Nanobody mutations against a stress-response A/B barrel protein

A lysine, with its long hydrocarbon stem and charged tip, offers a binder two kinds of contact at once. One sits in a helical stretch of this target, the stress-response A/B barrel domain-containing protein of Amycolatopsis jiangsuensis. All structures and outcomes here are model predictions, untested by experiment.

Target: MFRHVFLLTVQPSASPAEIERLITELRALPERISEIRRYEVVPDAGFQDGNAALMLIADFDSFGDYETYRDHPEHLGLIAECVKPISAGFSRLQFHLDDERPQLP

Starting nanobody: QVQLQESGGGLVQAGGSLRLSCAASAAIFARSFFGWYRQAPGKERAAAAAAGGGYSYYAADSVKGRFTISRDNAKNTVYLQMNSLKPEDTAVYYCAAFDIQGIDEDYWGQGTQVTVSS

Numbering runs sequentially along each chain. The target's site spans helical residues from Arg70 to that lysine, Lys84, and a strand from Ala88 to Arg92. The nanobody's CDR1, CDR2 and framework lie against the helical part, while CDR3 reaches both. Below, mutated residues belong to the binder and the partners they touch belong to the target. The parent is the best design so far.

1. This mutant has threonine in place of Ser56 and tryptophan in place of Tyr58 in CDR2, with serine in place of Gly102 and proline in place of Ile103 in CDR3. Ser56 grazes Leu76, Gly102 grazes Phe90 and Arg92, and the others make no steady contact. Does it at least match the parent?

Prediction: Yes, it far surpasses it and becomes the parent. The pose shifts. Thr56 hydrogen-bonds to the Asp71 backbone, Trp58 covers Pro73, Leu76, Gly77, Ala80 and Glu81, and Pro103 rests on Gly89 and Phe90; Ser102 has no steady partner. The binder's Tyr55 leaves Asp71 and Pro73, and its Tyr57 eases off Leu76. Broader packing probably helps, though no single mutation can be credited.

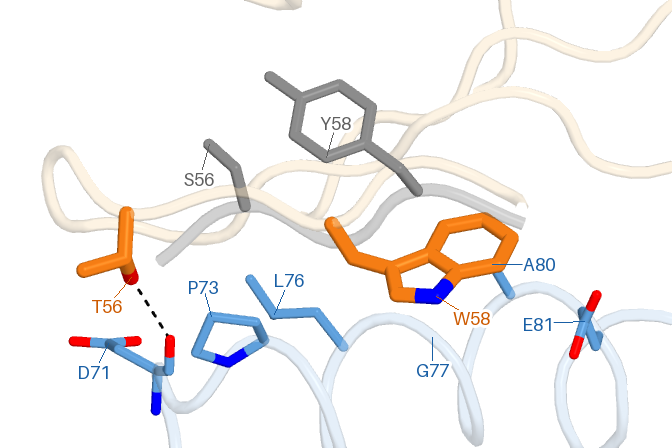
Tryptophan in place of Tyr58 and threonine in place of Ser56 near Asp71, Pro73 and Glu81, with old side chains gray, new ones orange and target residues blue. Throughout, dashed lines are the polar contacts of just the one model drawn; the discussion ignores those that don't recur across predictions.

2. Ile100 in CDR3 packs against Phe90, and its backbone hydrogen-bonds to Arg92. Does tyrosine in place of Ile100 hurt binding?

Prediction: No, it helps, and the mutation is carried forward. Tyr100 keeps the backbone bond, lies against Arg70 and hydrogen-bonds to Asp71. A ring tipped with a hydroxyl seems to suit this charged pair, outweighing the binder's loss of Trp58 contacts with Leu76 and Ala80.

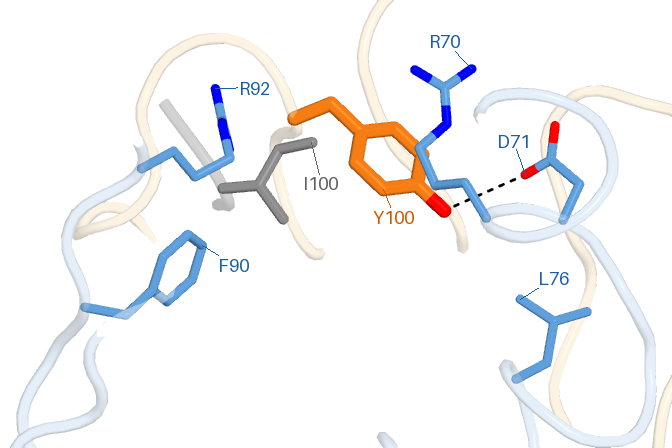
Tyrosine in place of Ile100, with the target's Arg70, Asp71, Phe90 and Arg92.

3. Ala51 brushes Leu76, Gly54 has no steady partner, Thr56 holds Asp71 and Pro73, and Phe98 in CDR3 packs on Lys84. Do we lose affinity with glycine in place of Ala51, aspartate in place of Gly54, isoleucine in place of Thr56 and glutamate in place of Phe98?

Prediction: Yes, computed affinity falls sharply, and no reliable pose emerges. Isoleucine lacks threonine's hydroxyl and glutamate lacks phenylalanine's ring, but the blame cannot be apportioned.

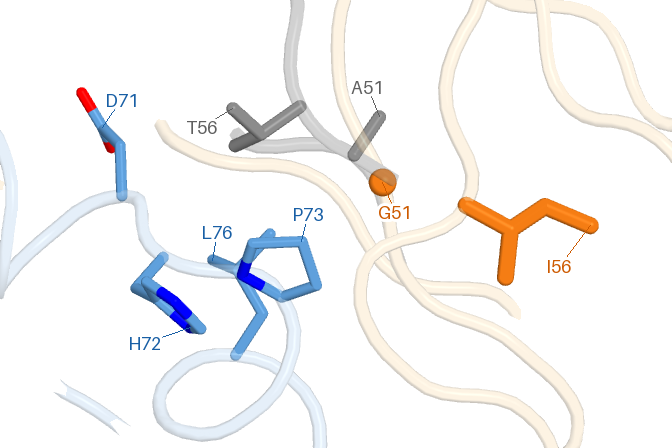
Isoleucine in place of Thr56 and glycine in place of Ala51, near the target's Asp71, Pro73 and Leu76.

4. Phe98 rests against Lys84. With only leucine in place of Phe98, does the mutant bind less or more avidly than the parent?

Prediction: Far less avidly, with no convincing placement on the target. Leucine is also hydrophobic, so the flat aromatic face probably matters, perhaps as a platform for the lysine's stem.

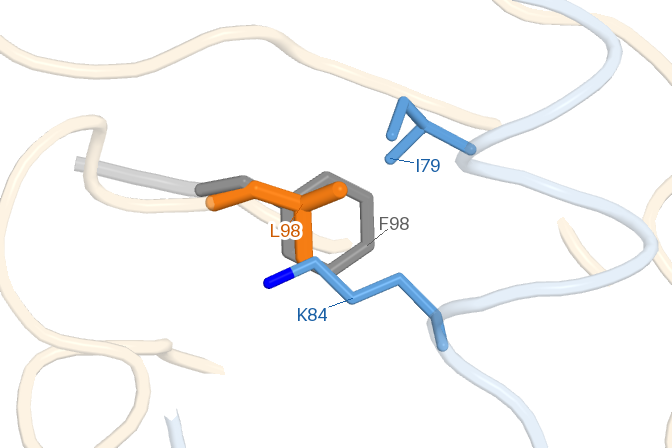
Leucine in place of Phe98, beside the target's Ile79 and Lys84.

5. Thr56 grips Asp71 and Pro73, Trp58 covers Pro73, Gly77 and Glu81, Tyr57 skims Pro73 and Leu76, and Asp104 skims Gly89 and Phe90. Is binding enhanced by tyrosine in place of Thr56, tryptophan in place of Tyr57, tyrosine in place of Trp58 and glycine in place of Asp104?

Prediction: No, it is greatly diminished, and the pose is uncertain. Larger rings at 56 and 57 may crowd the helix while a smaller one at 58 covers less of it, though none is tested alone.

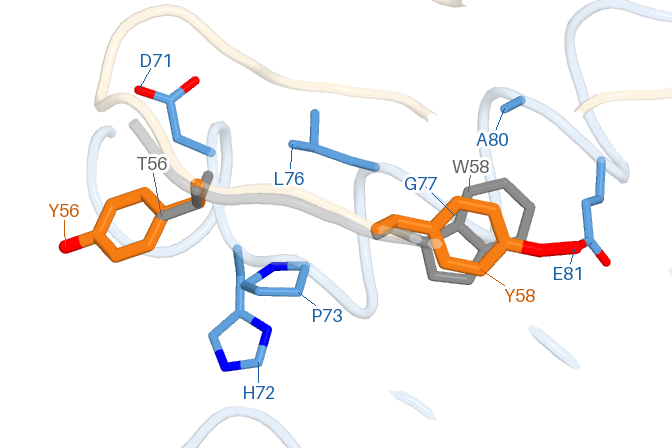
Tyrosine in place of both Thr56 and Trp58, near the target's Asp71, Pro73, Gly77 and Glu81.

6. Tyr57 in CDR2 only brushes Pro73 and Leu76. Does valine in place of Tyr57 give a binder at least as good as the parent?

Prediction: No, it falls short. Val57 packs on Pro73, and the binder's Tyr100 presses closer to Asp71. However, its Trp58 loses Pro73 and its Thr56 loses the bond to the Asp71 backbone. The new contact apparently comes at the neighbours' expense.

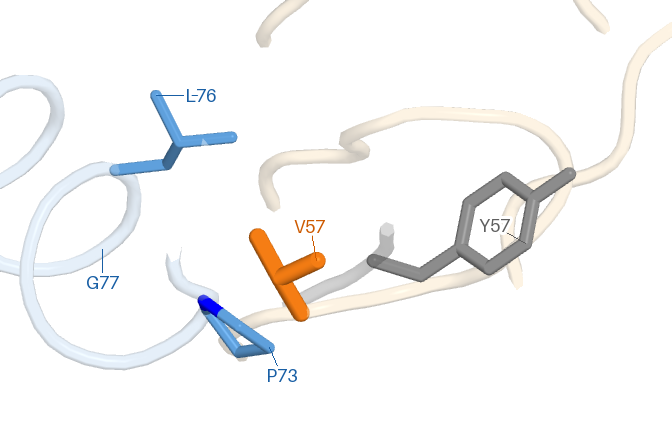
Valine in place of Tyr57, with the target's Pro73, Leu76 and Gly77.

7. Gly52 in CDR2 grazes Asp71 and Leu76, Phe98 meets Lys84, Asp99 has no steady contact, and Tyr100 engages Arg70, Asp71 and Arg92. Does it hurt to put asparagine in place of Gly52, leucine in place of Phe98, serine in place of Asp99 and leucine in place of Tyr100?

Prediction: Yes, binding suffers badly, and the model finds no dependable pose. Leu98 is damaging by itself, so this says little about the other mutations.

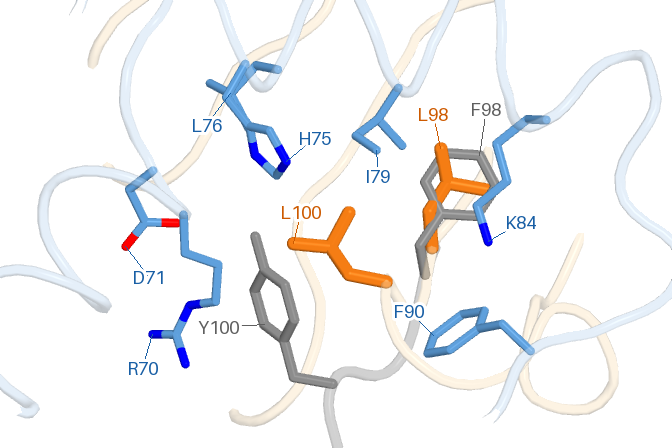
Leucine in place of both Tyr100 and Phe98, near the target's Arg70, Asp71 and Lys84.

8. Phe33 in CDR1 packs on Leu76 and Ile79, Tyr100 spans Arg70, Asp71 and Arg92, and Gly52 and Asp104 touch only lightly. Is affinity lost with isoleucine in place of Phe33, asparagine in place of Gly52, valine in place of Tyr100 and alanine in place of Asp104?

Prediction: Yes, modelled affinity drops steeply, leaving no trustworthy pose. Removing two rings while filling the space beside Gly52 may be too much together; the individual effects are unresolved.

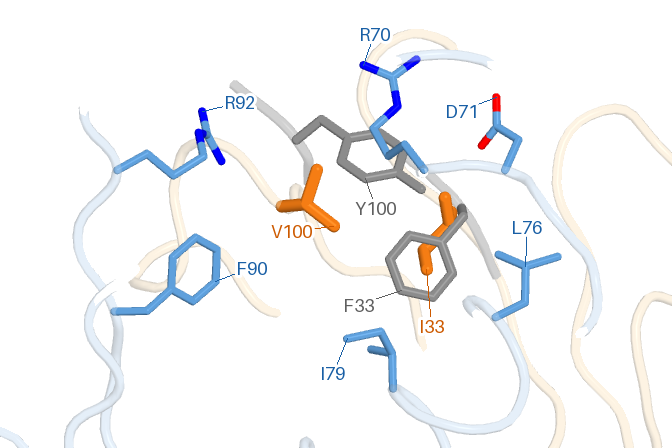
Valine in place of Tyr100 and isoleucine in place of Phe33, near the target's Arg70, Asp71, Leu76 and Ile79.

9. Gly52 and Tyr57 lie lightly on the helix, Phe98 meets Lys84, and Tyr100 contacts Arg70, Asp71 and Arg92. Is binding less or more avid with alanine in place of Gly52, glycine in place of Tyr57, isoleucine in place of Phe98 and lysine in place of Tyr100?

Prediction: Much less avid. Ala52 packs on Asp71, Gly57 grazes Pro73, and Ile98 still reaches Lys84. Lys100 forms a salt bridge with Asp71 but sits near the positive Arg70, which may cancel the benefit. The binder gains contacts through Tyr55 and Gln101, yet loses Thr56's hydrogen bond and Asp106's packing on Lys84.

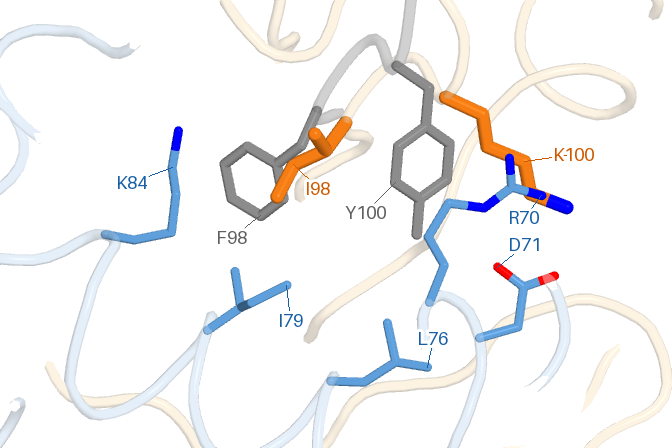
Lysine in place of Tyr100 and isoleucine in place of Phe98, with the target's Arg70, Asp71 and Lys84.

10. Asp106 in CDR3 packs against Lys84 and forms a salt bridge with it. Does tyrosine in place of Asp106 enhance binding?

Prediction: No, binding is much diminished, and no clear pose remains. Either the missing charge or the added bulk could be responsible.

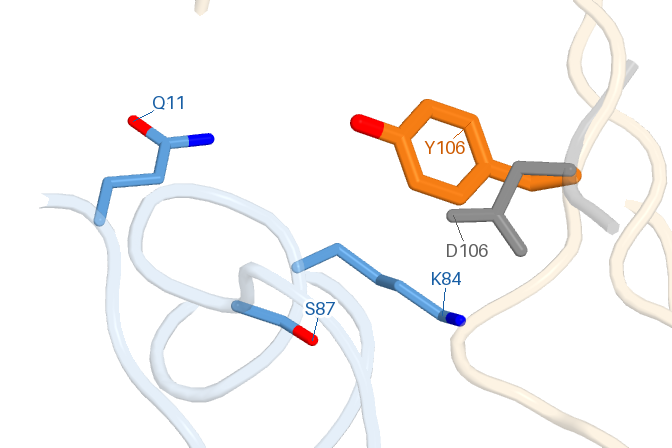
Tyrosine in place of Asp106, near the target's Gln11, Lys84 and Ser87.

11. Consider the same partner of Lys84 again. Does alanine in place of Asp106 at least equal the parent?

Prediction: No, it falls far short, again without a credible pose. Since small and large neutral replacements both fare poorly, the lost salt bridge is the likeliest cause.

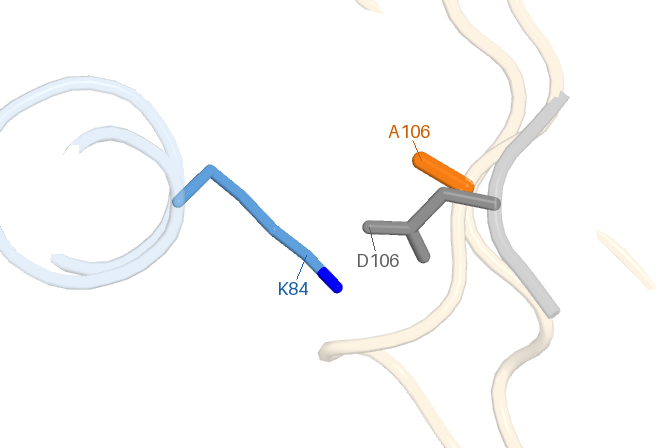
Alanine in place of Asp106, beside the target's Lys84.

12. Phe33 covers Leu76 and Ile79, Gly53 and Tyr57 brush the helix, and Tyr100 holds Arg70, Asp71 and Arg92. Is binding harmed by isoleucine in place of Phe33, proline in place of Gly53, threonine in place of Tyr57 and glutamine in place of Tyr100?

Prediction: No, the change is essentially neutral, and the parent stays. Ile33 retains Leu76, Pro53 packs on Asp71, Thr57 remains peripheral, and Gln100 keeps only the backbone bond to Arg92. The binder's Ala50 and Trp58 gain Leu76, though Trp58 leaves Pro73. Gains and losses may balance.

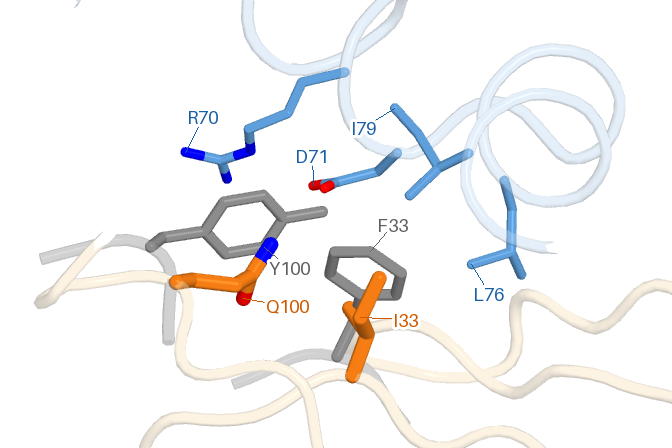
Glutamine in place of Tyr100 and isoleucine in place of Phe33, with the target's Arg70, Asp71, Leu76 and Ile79.

13. Phe98 meets Lys84, Tyr100 engages Arg70, Asp71 and Arg92, and Gln101 and Asp104 skim the strand. Do we give up affinity with leucine in place of both Phe98 and Tyr100, aspartate in place of Gln101 and asparagine in place of Asp104?

Prediction: Yes, expected affinity falls a long way. Asp101 forms a salt bridge with Arg92, Asn104 touches Gly89 and bonds to the Phe90 backbone, and Leu98 moves onto Phe90. Leu100 hardly makes contact, and the binder's Trp58 loses Pro73. New strand contacts apparently cannot replace those lost on the helical side.

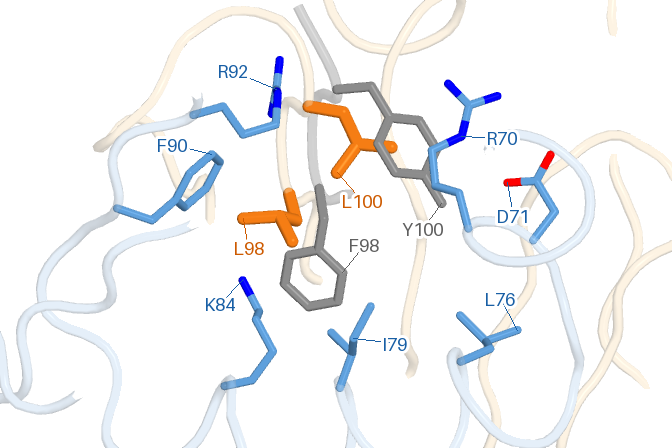
Leucine in place of both Tyr100 and Phe98, with the target's Arg70, Asp71, Lys84, Phe90 and Arg92.

14. Tyr57 makes only glancing contact with Pro73 and Leu76. With threonine in place of Tyr57 alone, does the mutant bind less or more avidly?

Prediction: More avidly, and it becomes the parent. Thr57 touches the same residues just as lightly, so contacts do not explain the gain. Similarly sized valine does worse, suggesting that the hydroxyl matters.

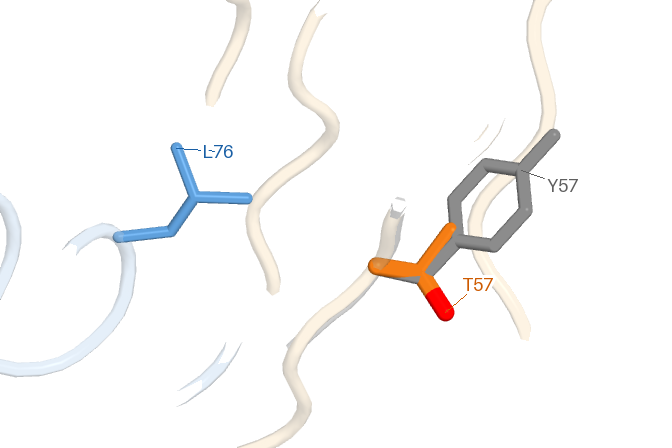
Threonine in place of Tyr57, near the target's Leu76.

15. Gly54 in CDR2 has no steady partner. Is binding enhanced by serine in place of Gly54?

Prediction: No, it is essentially unaltered, and the parent is kept. Ser54 grazes Asp71, and the binder's Asp104 gains a hydrogen bond to the Phe90 backbone. This edge position seems to have room for a small side chain.

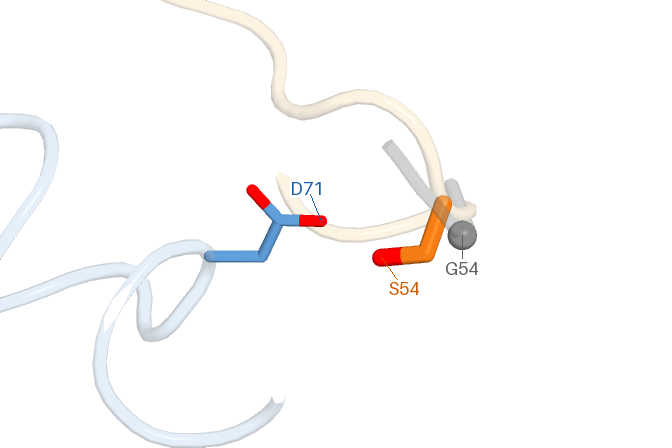
Serine in place of Gly54, near the target's Asp71.

16. Gly52 lies close to Asp71 and Leu76, scarcely touching them. Does threonine in place of Gly52 meet the parent's standard?

Prediction: No, it falls short. Thr52 packs on both, and the binder's Ala50 and Trp58 gain helix contacts. However, Gly53 loses its backbone bond to Asp71, Trp58 leaves Pro73, and Tyr100 leaves Arg70. The side chain probably wedges the loop out of position.

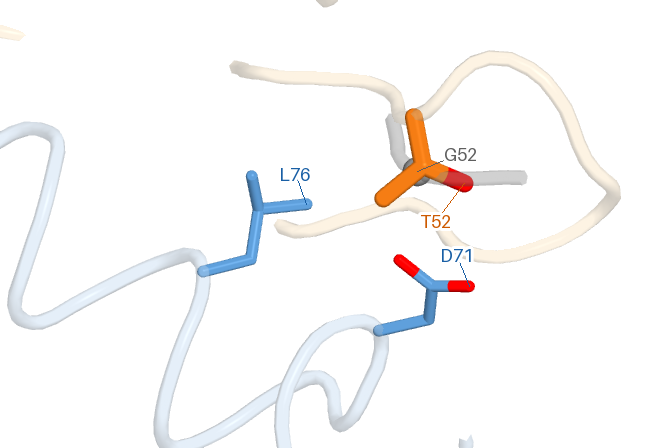
Threonine in place of Gly52, with the target's Asp71 and Leu76.

The best design overall is mutant 14, which carries Thr56, Thr57, Trp58, Tyr100, Ser102 and Pro103. It is predicted to bind far better than the starting nanobody, with a confidently modelled interface.

Final nanobody: QVQLQESGGGLVQAGGSLRLSCAASAAIFARSFFGWYRQAPGKERAAAAAAGGGYTTWAADSVKGRFTISRDNAKNTVYLQMNSLKPEDTAVYYCAAFDYQSPDEDYWGQGTQVTVSS

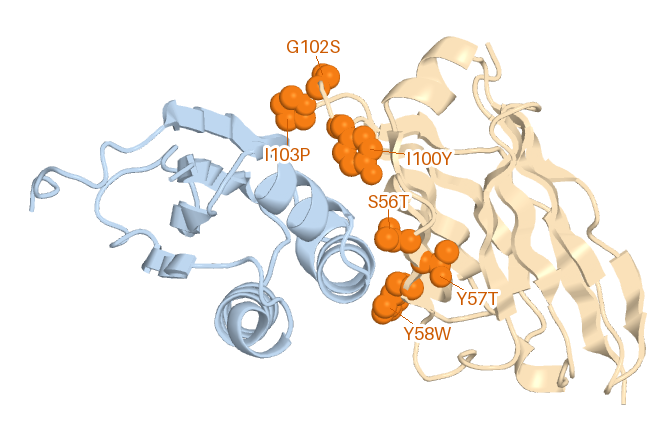
The whole final complex, with the target pale blue, the binder pale orange and side chains that differ from the start as orange spheres.

What does this target want from a binder? The predictions favor meeting its Lys84 with both an aromatic ring and a negative charge, from the binder's Phe98 and Asp106. They favor tyrosine at binder position 100, lying on Arg70 and hydrogen-bonding to Asp71 and Arg92, although glutamine is tolerated in one combination. The target's Asp71 also takes hydrogen bonds from the binder's Thr56 and Gly53 backbone.

Along the helix, the favored design lays Trp58 over the target's Pro73, Gly77 and Glu81, Phe33 over Leu76 and Ile79, and framework Tyr37 and Ala47 against Ala80. Its Pro103 covers Phe90 on the strand. Binder position 57 does best with small, polar threonine, and 52 with glycine.

The predictions argue against removing the ring at 98 or the charge at 106, and against adding contacts that displace existing hydrogen bonds.